# Nanobody design against a Streptosporangium recombinase family protein

Target, a recombinase family protein from an unclassified Streptosporangium: MRRTIAYARVSTRDQNPQLQLDALAEDGYDVLVQEKISSRLRGDRPEFAAALASLRPGDTLKFWKSDRWGRSAAHVLTVVTELRERGVKVVSLAENFDLDTKEGRFMFAVLAAAAEYELVAHGAARRAPG

Starting nanobody, numbered sequentially rather than by an antibody scheme: DVQLVESGGGLVQPGGSLRLSCAYSGSISDIFLMDWYRQAPGKERELVAGILVRGGGYADSTNYADSVKGRFTISRDSAKNTVYLQMNSLKPEDTAVYYCNAQVVRGGRGYDYWGQGTQVTVSS

All structures and effects on binding described here were computed, not measured.

## F32H and V105L

The first template, meaning the best design so far, was the starting nanobody. Its F32, in CDR1, lay against target V33, A50, A51 and S54, while V105, in CDR3, rested on the helix bearing A50, A53 and S54. With both replaced, the variant was predicted to bind far worse. The model could not place it reliably. A polar histidine may have suited the mostly nonpolar patch poorly, or leucine may have been the wrong shape.

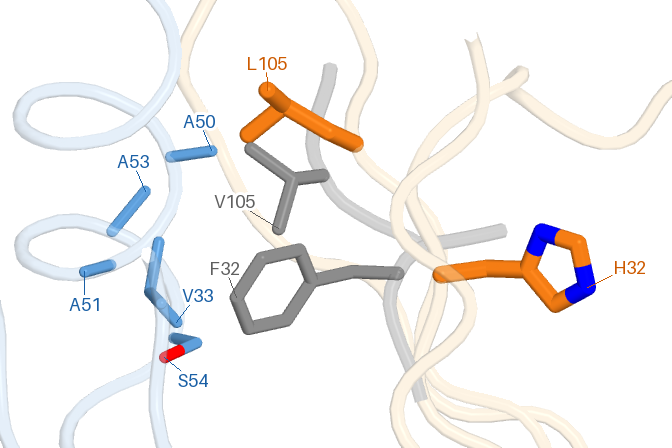
F32H and V105L overlaid on the template's pose near target V33, A50, A51, A53 and S54, with old side chains gray, new ones orange and target residues blue. Throughout, dashed lines are the polar contacts of just the one model drawn; the discussion ignores those that don't recur across predictions.

## F32Y and G110L

This variant added a hydroxyl to the F32 ring and put leucine at CDR3's G110, which had only grazed target A53. The pair was expected to hurt badly, and no dependable binding geometry emerged. The hydroxyl may have lacked room against target V33 and the helix, although the leucine could equally have been responsible.

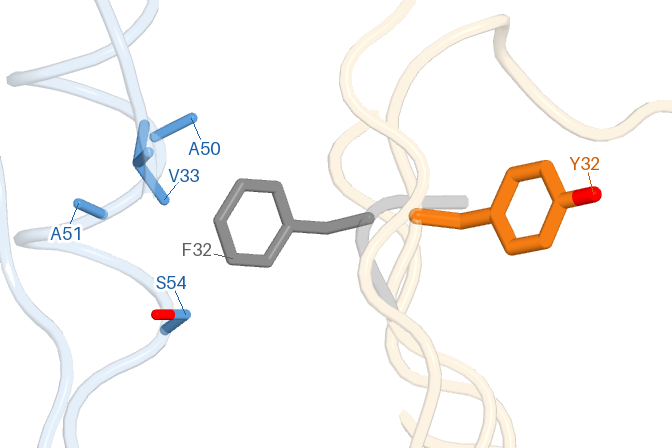
F32Y overlaid on the template's pose beside target V33, A50, A51 and S54.

## Q103E

Q103, in CDR3, leaned on target S54 and hydrogen-bonded to its backbone. Glutamate was predicted to destabilize the complex severely, leaving its arrangement uncertain. Glutamate has nearly the shape of glutamine but cannot donate a hydrogen bond, so a negative charge may have ended up facing a backbone carbonyl.

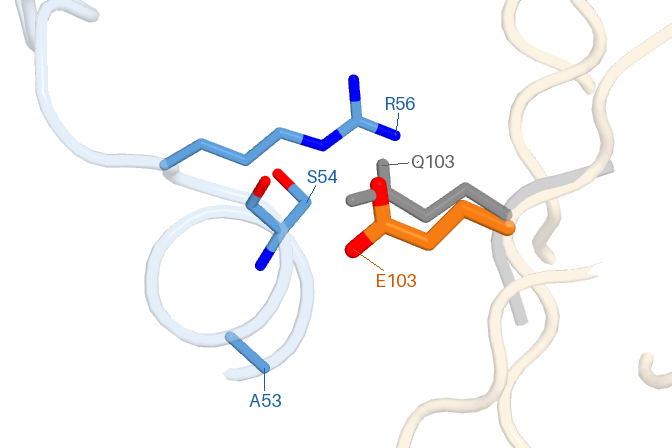
Q103E overlaid on the template's pose near target A53, S54 and R56.

## G56H and Q103Y

Binder G56, in CDR2, brushed target Q34, K36 and E47. It became histidine, and Q103, the partner of target S54, became tyrosine. By the model, this variant was much less likely to bind and had no well-defined pose. Tyrosine probably could not reproduce the glutamine's hydrogen bond, and histidine may have restricted the loop.

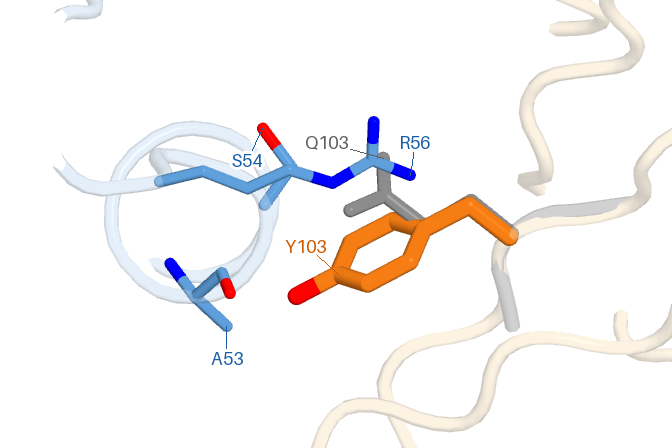
Q103Y overlaid on the template's pose beside target A53, S54 and R56.

## F32V and G56Q

Valine replaced the F32 ring that spanned target V33 and the helix, and glutamine replaced binder G56 at the edge of target Q34, K36 and E47. Predicted binding fell steeply, with no trustworthy placement. Valine was plausibly too short to cover both surfaces, though its effect was not separated from the loss of glycine.

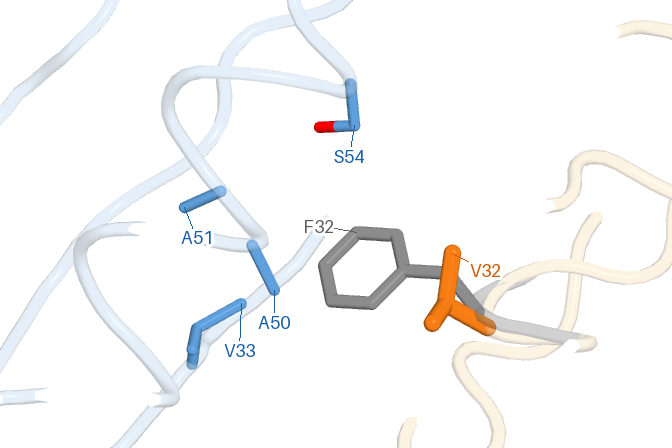
F32V overlaid on the template's pose near target V33, A50, A51 and S54.

## F32L and Q103R

Both replaced residues had touched target S54, F32 through its ring and Q103 through packing and a backbone hydrogen bond. The combination was expected to hurt greatly, and the model settled on no clear complex. Leucine lacks the broad face of phenylalanine, and arginine may have been repelled by nearby target R56.

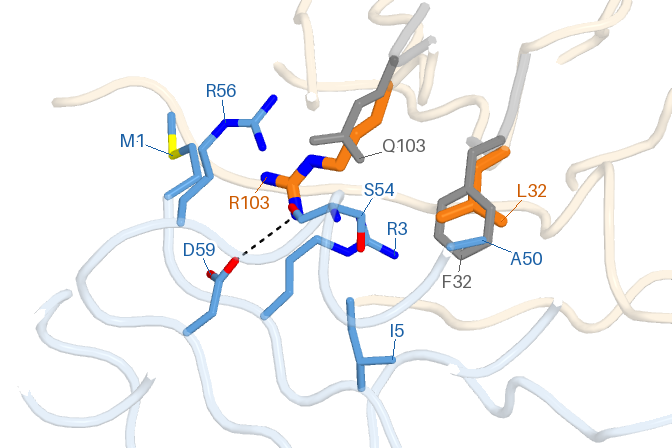
Q103R and F32L with target R3, I5, A50, S54, R56 and D59.

## V105F

Binder V105, which sat on target A50, A53 and S54, was enlarged to phenylalanine. This variant was predicted to bind far worse and could not be positioned with confidence. Such small target side chains let a partner approach the helix closely, so a rigid ring may have held CDR3 away from it.

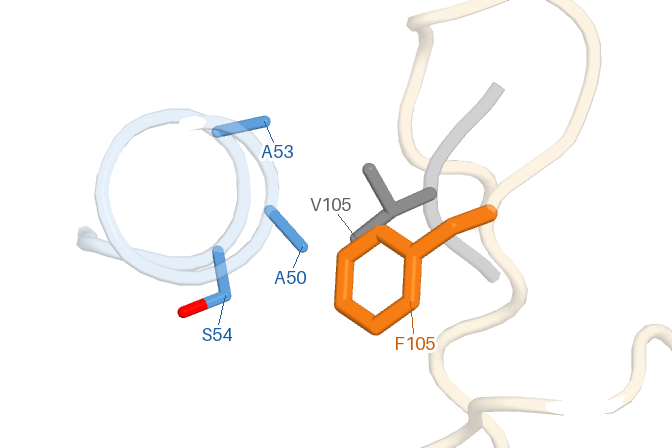
V105F overlaid on the template's pose against target A50, A53 and S54.

## Y58V and Q103Y

Y58, in CDR2, lay along target strand residues L32 and Q34 and hydrogen-bonded to Q34. It became valine, while tyrosine took the place of Q103 beside target S54. Together they were predicted to destabilize the complex strongly. The pose was unreliable, perhaps because hydrogen bonds to both the strand and the helix had been removed at once.

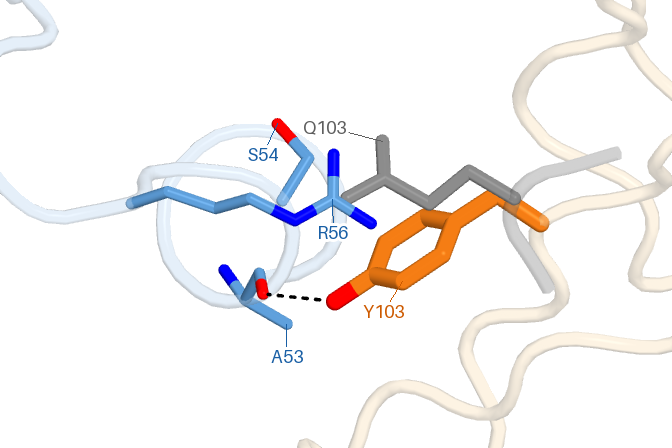
Q103Y with target A53, S54 and R56.

## L33F

Binder L33, in CDR1, touched only V31 on a target strand. With phenylalanine there, the nanobody was more likely to bind, by the model, and this variant became the template. The ring kept the V31 contact and also reached target R3, I5 and S54. It apparently filled space between the strands and the helix that leucine had left open.

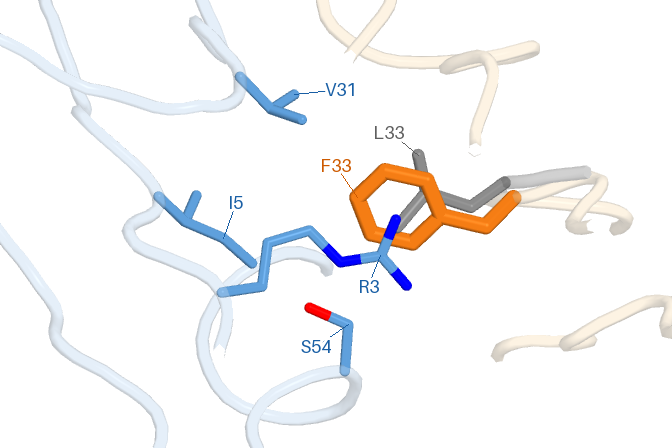
L33F among target R3, I5, V31 and S54.

## F33P and G55A

Proline replaced binder F33, which covered target R3, I5, V31 and S54. Alanine replaced G55 in CDR2, whose backbone hydrogen-bonded to that of target Q34. The variant was predicted to bind much worse, with no credible pose. Proline gave up the ring's reach, and even a methyl group at position 55 may have disturbed the backbone pairing.

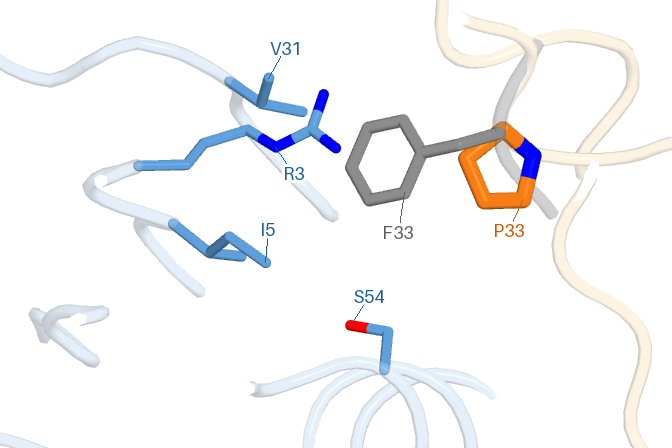
F33P overlaid on the template's pose near target R3, I5, V31 and S54.

## G55L and Y58W

Both binder residues engaged target Q34, G55 through the backbone and Y58 through packing and a hydrogen bond. By the model, enlarging them made binding far less likely. No secure placement was found. As with alanine, a side chain at position 55 may have kept CDR2 from lying against the strand, but tryptophan could also have crowded it.

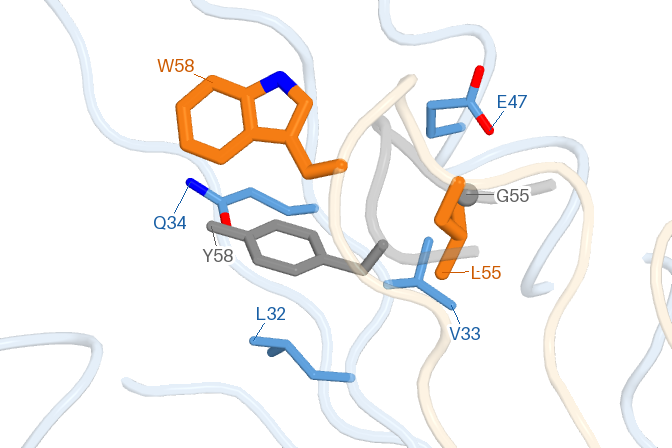
G55L and Y58W overlaid on the template's pose beside target L32, V33, Q34 and E47.

## L52V and G56R

In CDR2, L52, which rested on target V31, was shortened to valine, and G56, loosely adjoining target Q34, K36 and E47, became arginine. These replacements were expected to hurt substantially, and the binding geometry was unresolved. Valine may have fallen short of the strand, while arginine faced possible repulsion from K36 as well as attraction to E47.

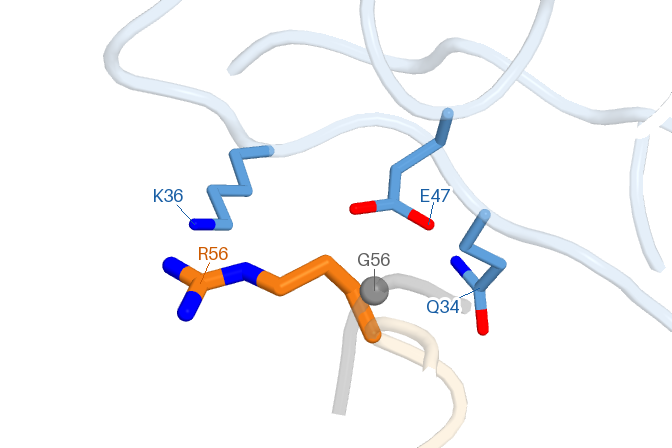
G56R with target Q34, K36 and E47.

## G56H and D112W

Histidine again replaced binder G56 near target Q34, K36 and E47, and tryptophan replaced CDR3's D112, which formed a salt bridge with target R56. The predicted complex was greatly destabilized. H56 lay against target K36 and W112 against R56, but this packing probably did not make up for the lost charge pair or the glycine's flexibility.

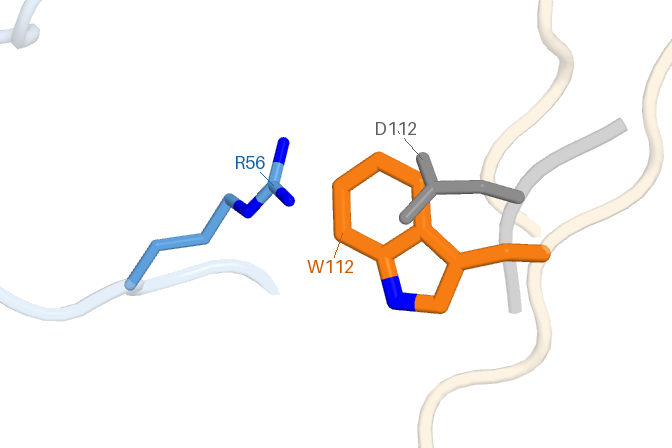
D112W beside target R56.

## G50R and Y58R

Arginines went into CDR2 at G50, which just reached target R3, and at Y58, which hydrogen-bonded to and lay against target Q34. Binding was predicted to be far worse, and no convincing pose remained. With target R3 and K36 in this region, added positive charge was probably unwelcome, and position 50 may have had little room.

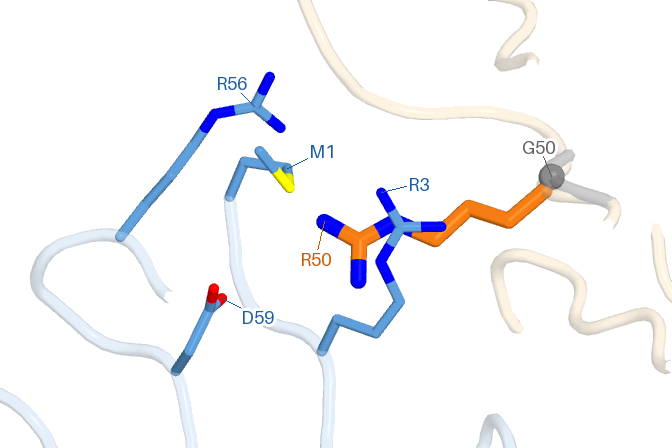
G50R overlaid on the template's pose near target M1, R3, R56 and D59.

## L52R and Y58I

Binder L52, on target V31, became arginine, and Y58, the partner of target Q34, became isoleucine. The model rated this variant much less likely to bind. R52 still touched V31 and gained a salt bridge with target E47, whereas I58 made no lasting contact. The bridge seemingly could not offset the lost Q34 hydrogen bond or the cost of putting a charge beside a nonpolar strand residue.

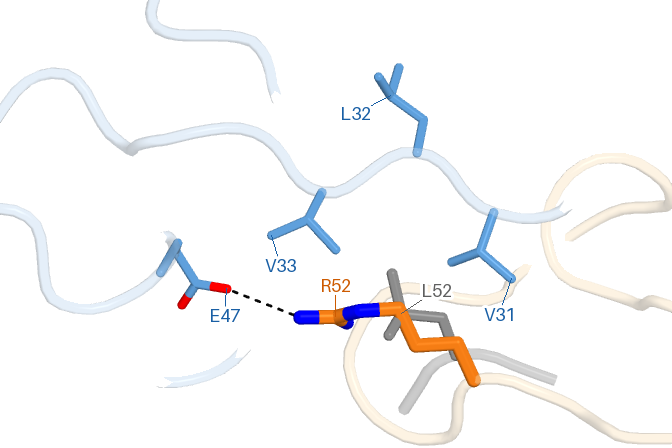
L52R with target V31, L32, V33 and E47.

## V105I and G110R

In CDR3, V105 covered target A50, A53 and S54, and G110 made only glancing contact with A53. Isoleucine and arginine at these positions were predicted to stabilize the complex, and both were carried into the template. I105 kept the valine's contacts, perhaps because it shares the β-branched shape that leucine and phenylalanine lack.

R110 hydrogen-bonded to the backbone of target A53 and L55 and lay against S54 and R56. These bonds at the end of the helix, which a leucine side chain could not make, may have outweighed repulsion from nearby target R56 and R86. Neither replacement was tested alone.

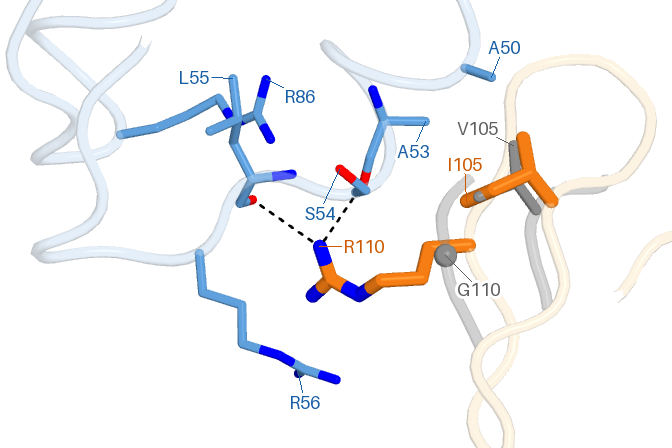
V105I and G110R with target A50, A53, S54, L55, R56 and R86.

## F32L and G57M

Leucine replaced binder F32 on target V33, A50, A51 and S54, and methionine replaced G57 in CDR2, which skimmed target Q34. The variant was predicted to bind far worse. L32 of the binder only grazed A50 and S54, and M57 found no stable partner.

Binder Y58 regained contact with target L32 and Q34. However, binder L52 left target V33, G55 lost its backbone bond to Q34, and R110 stopped packing against target R56. This suggested that the interface had shifted, possibly for want of the F32 ring.

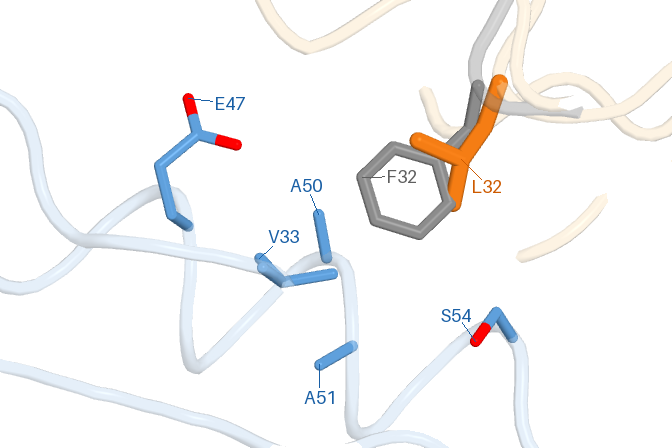
F32L near target V33, E47, A50, A51 and S54.

## G57N and Y58D

In the template, binder G57 lightly touched target Q34, and Y58 no longer held a consistent contact. The two replacements were expected to help, and both were kept. N57 hydrogen-bonded to Q34 and to the backbone of target L32, while D58 formed a salt bridge with target K36.

Binder R54 lost its salt bridge with target E47, and I105 lost contact with target S54. The new polar bonds along the strand probably more than compensated, though the gain could not be assigned to either replacement.

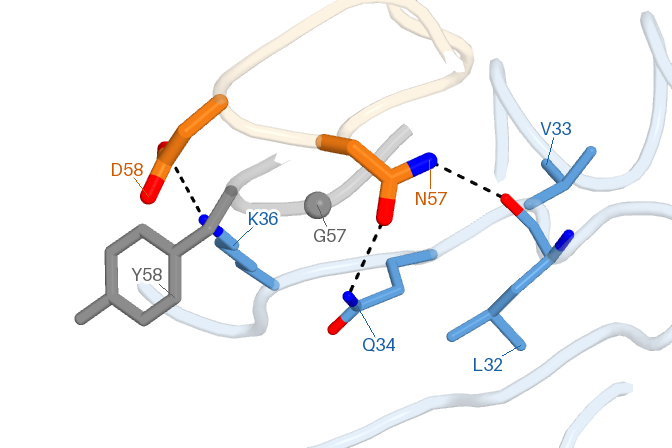
G57N and Y58D with target L32, V33, Q34 and K36.

## L33F, G57N, Y58D, V105I and G110R combined

The best design carried these five replacements. It was predicted to bind far better than the starting nanobody, with a confidently modelled interface.

Final sequence: DVQLVESGGGLVQPGGSLRLSCAYSGSISDIFFMDWYRQAPGKERELVAGILVRGGNDADSTNYADSVKGRFTISRDSAKNTVYLQMNSLKPEDTAVYYCNAQVIRGGRRYDYWGQGTQVTVSS

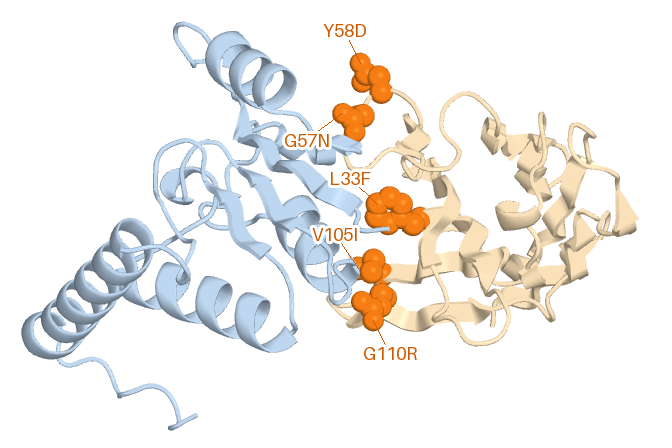
The whole final complex, with the target pale blue, the binder pale orange and the side chains that differ from the start as orange spheres.

## What the target wants from a binder

The predictions favored two phenylalanines in CDR1, with F32 over target V33, A50, A51 and S54, and F33 over R3, I5, V31 and S54. Beside them, they favored leucine at binder position 52 on target V31 and V33, and a β-branched aliphatic residue at 105 on the helix.

Around this core, the preferred polar groups had specific partners. Binder G55 and N57 hydrogen-bonded to the target strand carrying L32 and Q34, and R110 bonded to the backbone at the helix end. Acidic binder residues met basic target ones: D35 with R3, D58 with K36 and D112 with R56. Binder Y37 and N101 also hydrogen-bonded to R56, and N63 to R3.

The clearest things to avoid, each tested alone, were glutamate at binder position 103 and phenylalanine at 105. Every variant that replaced binder F32, G50, L52, G55, G56, Q103 or D112 was predicted to bind far worse, although most carried a second replacement. The predictions therefore favored leaving those positions alone and extending residues that had few contacts toward nearby nonpolar surface, backbone groups or opposite charges.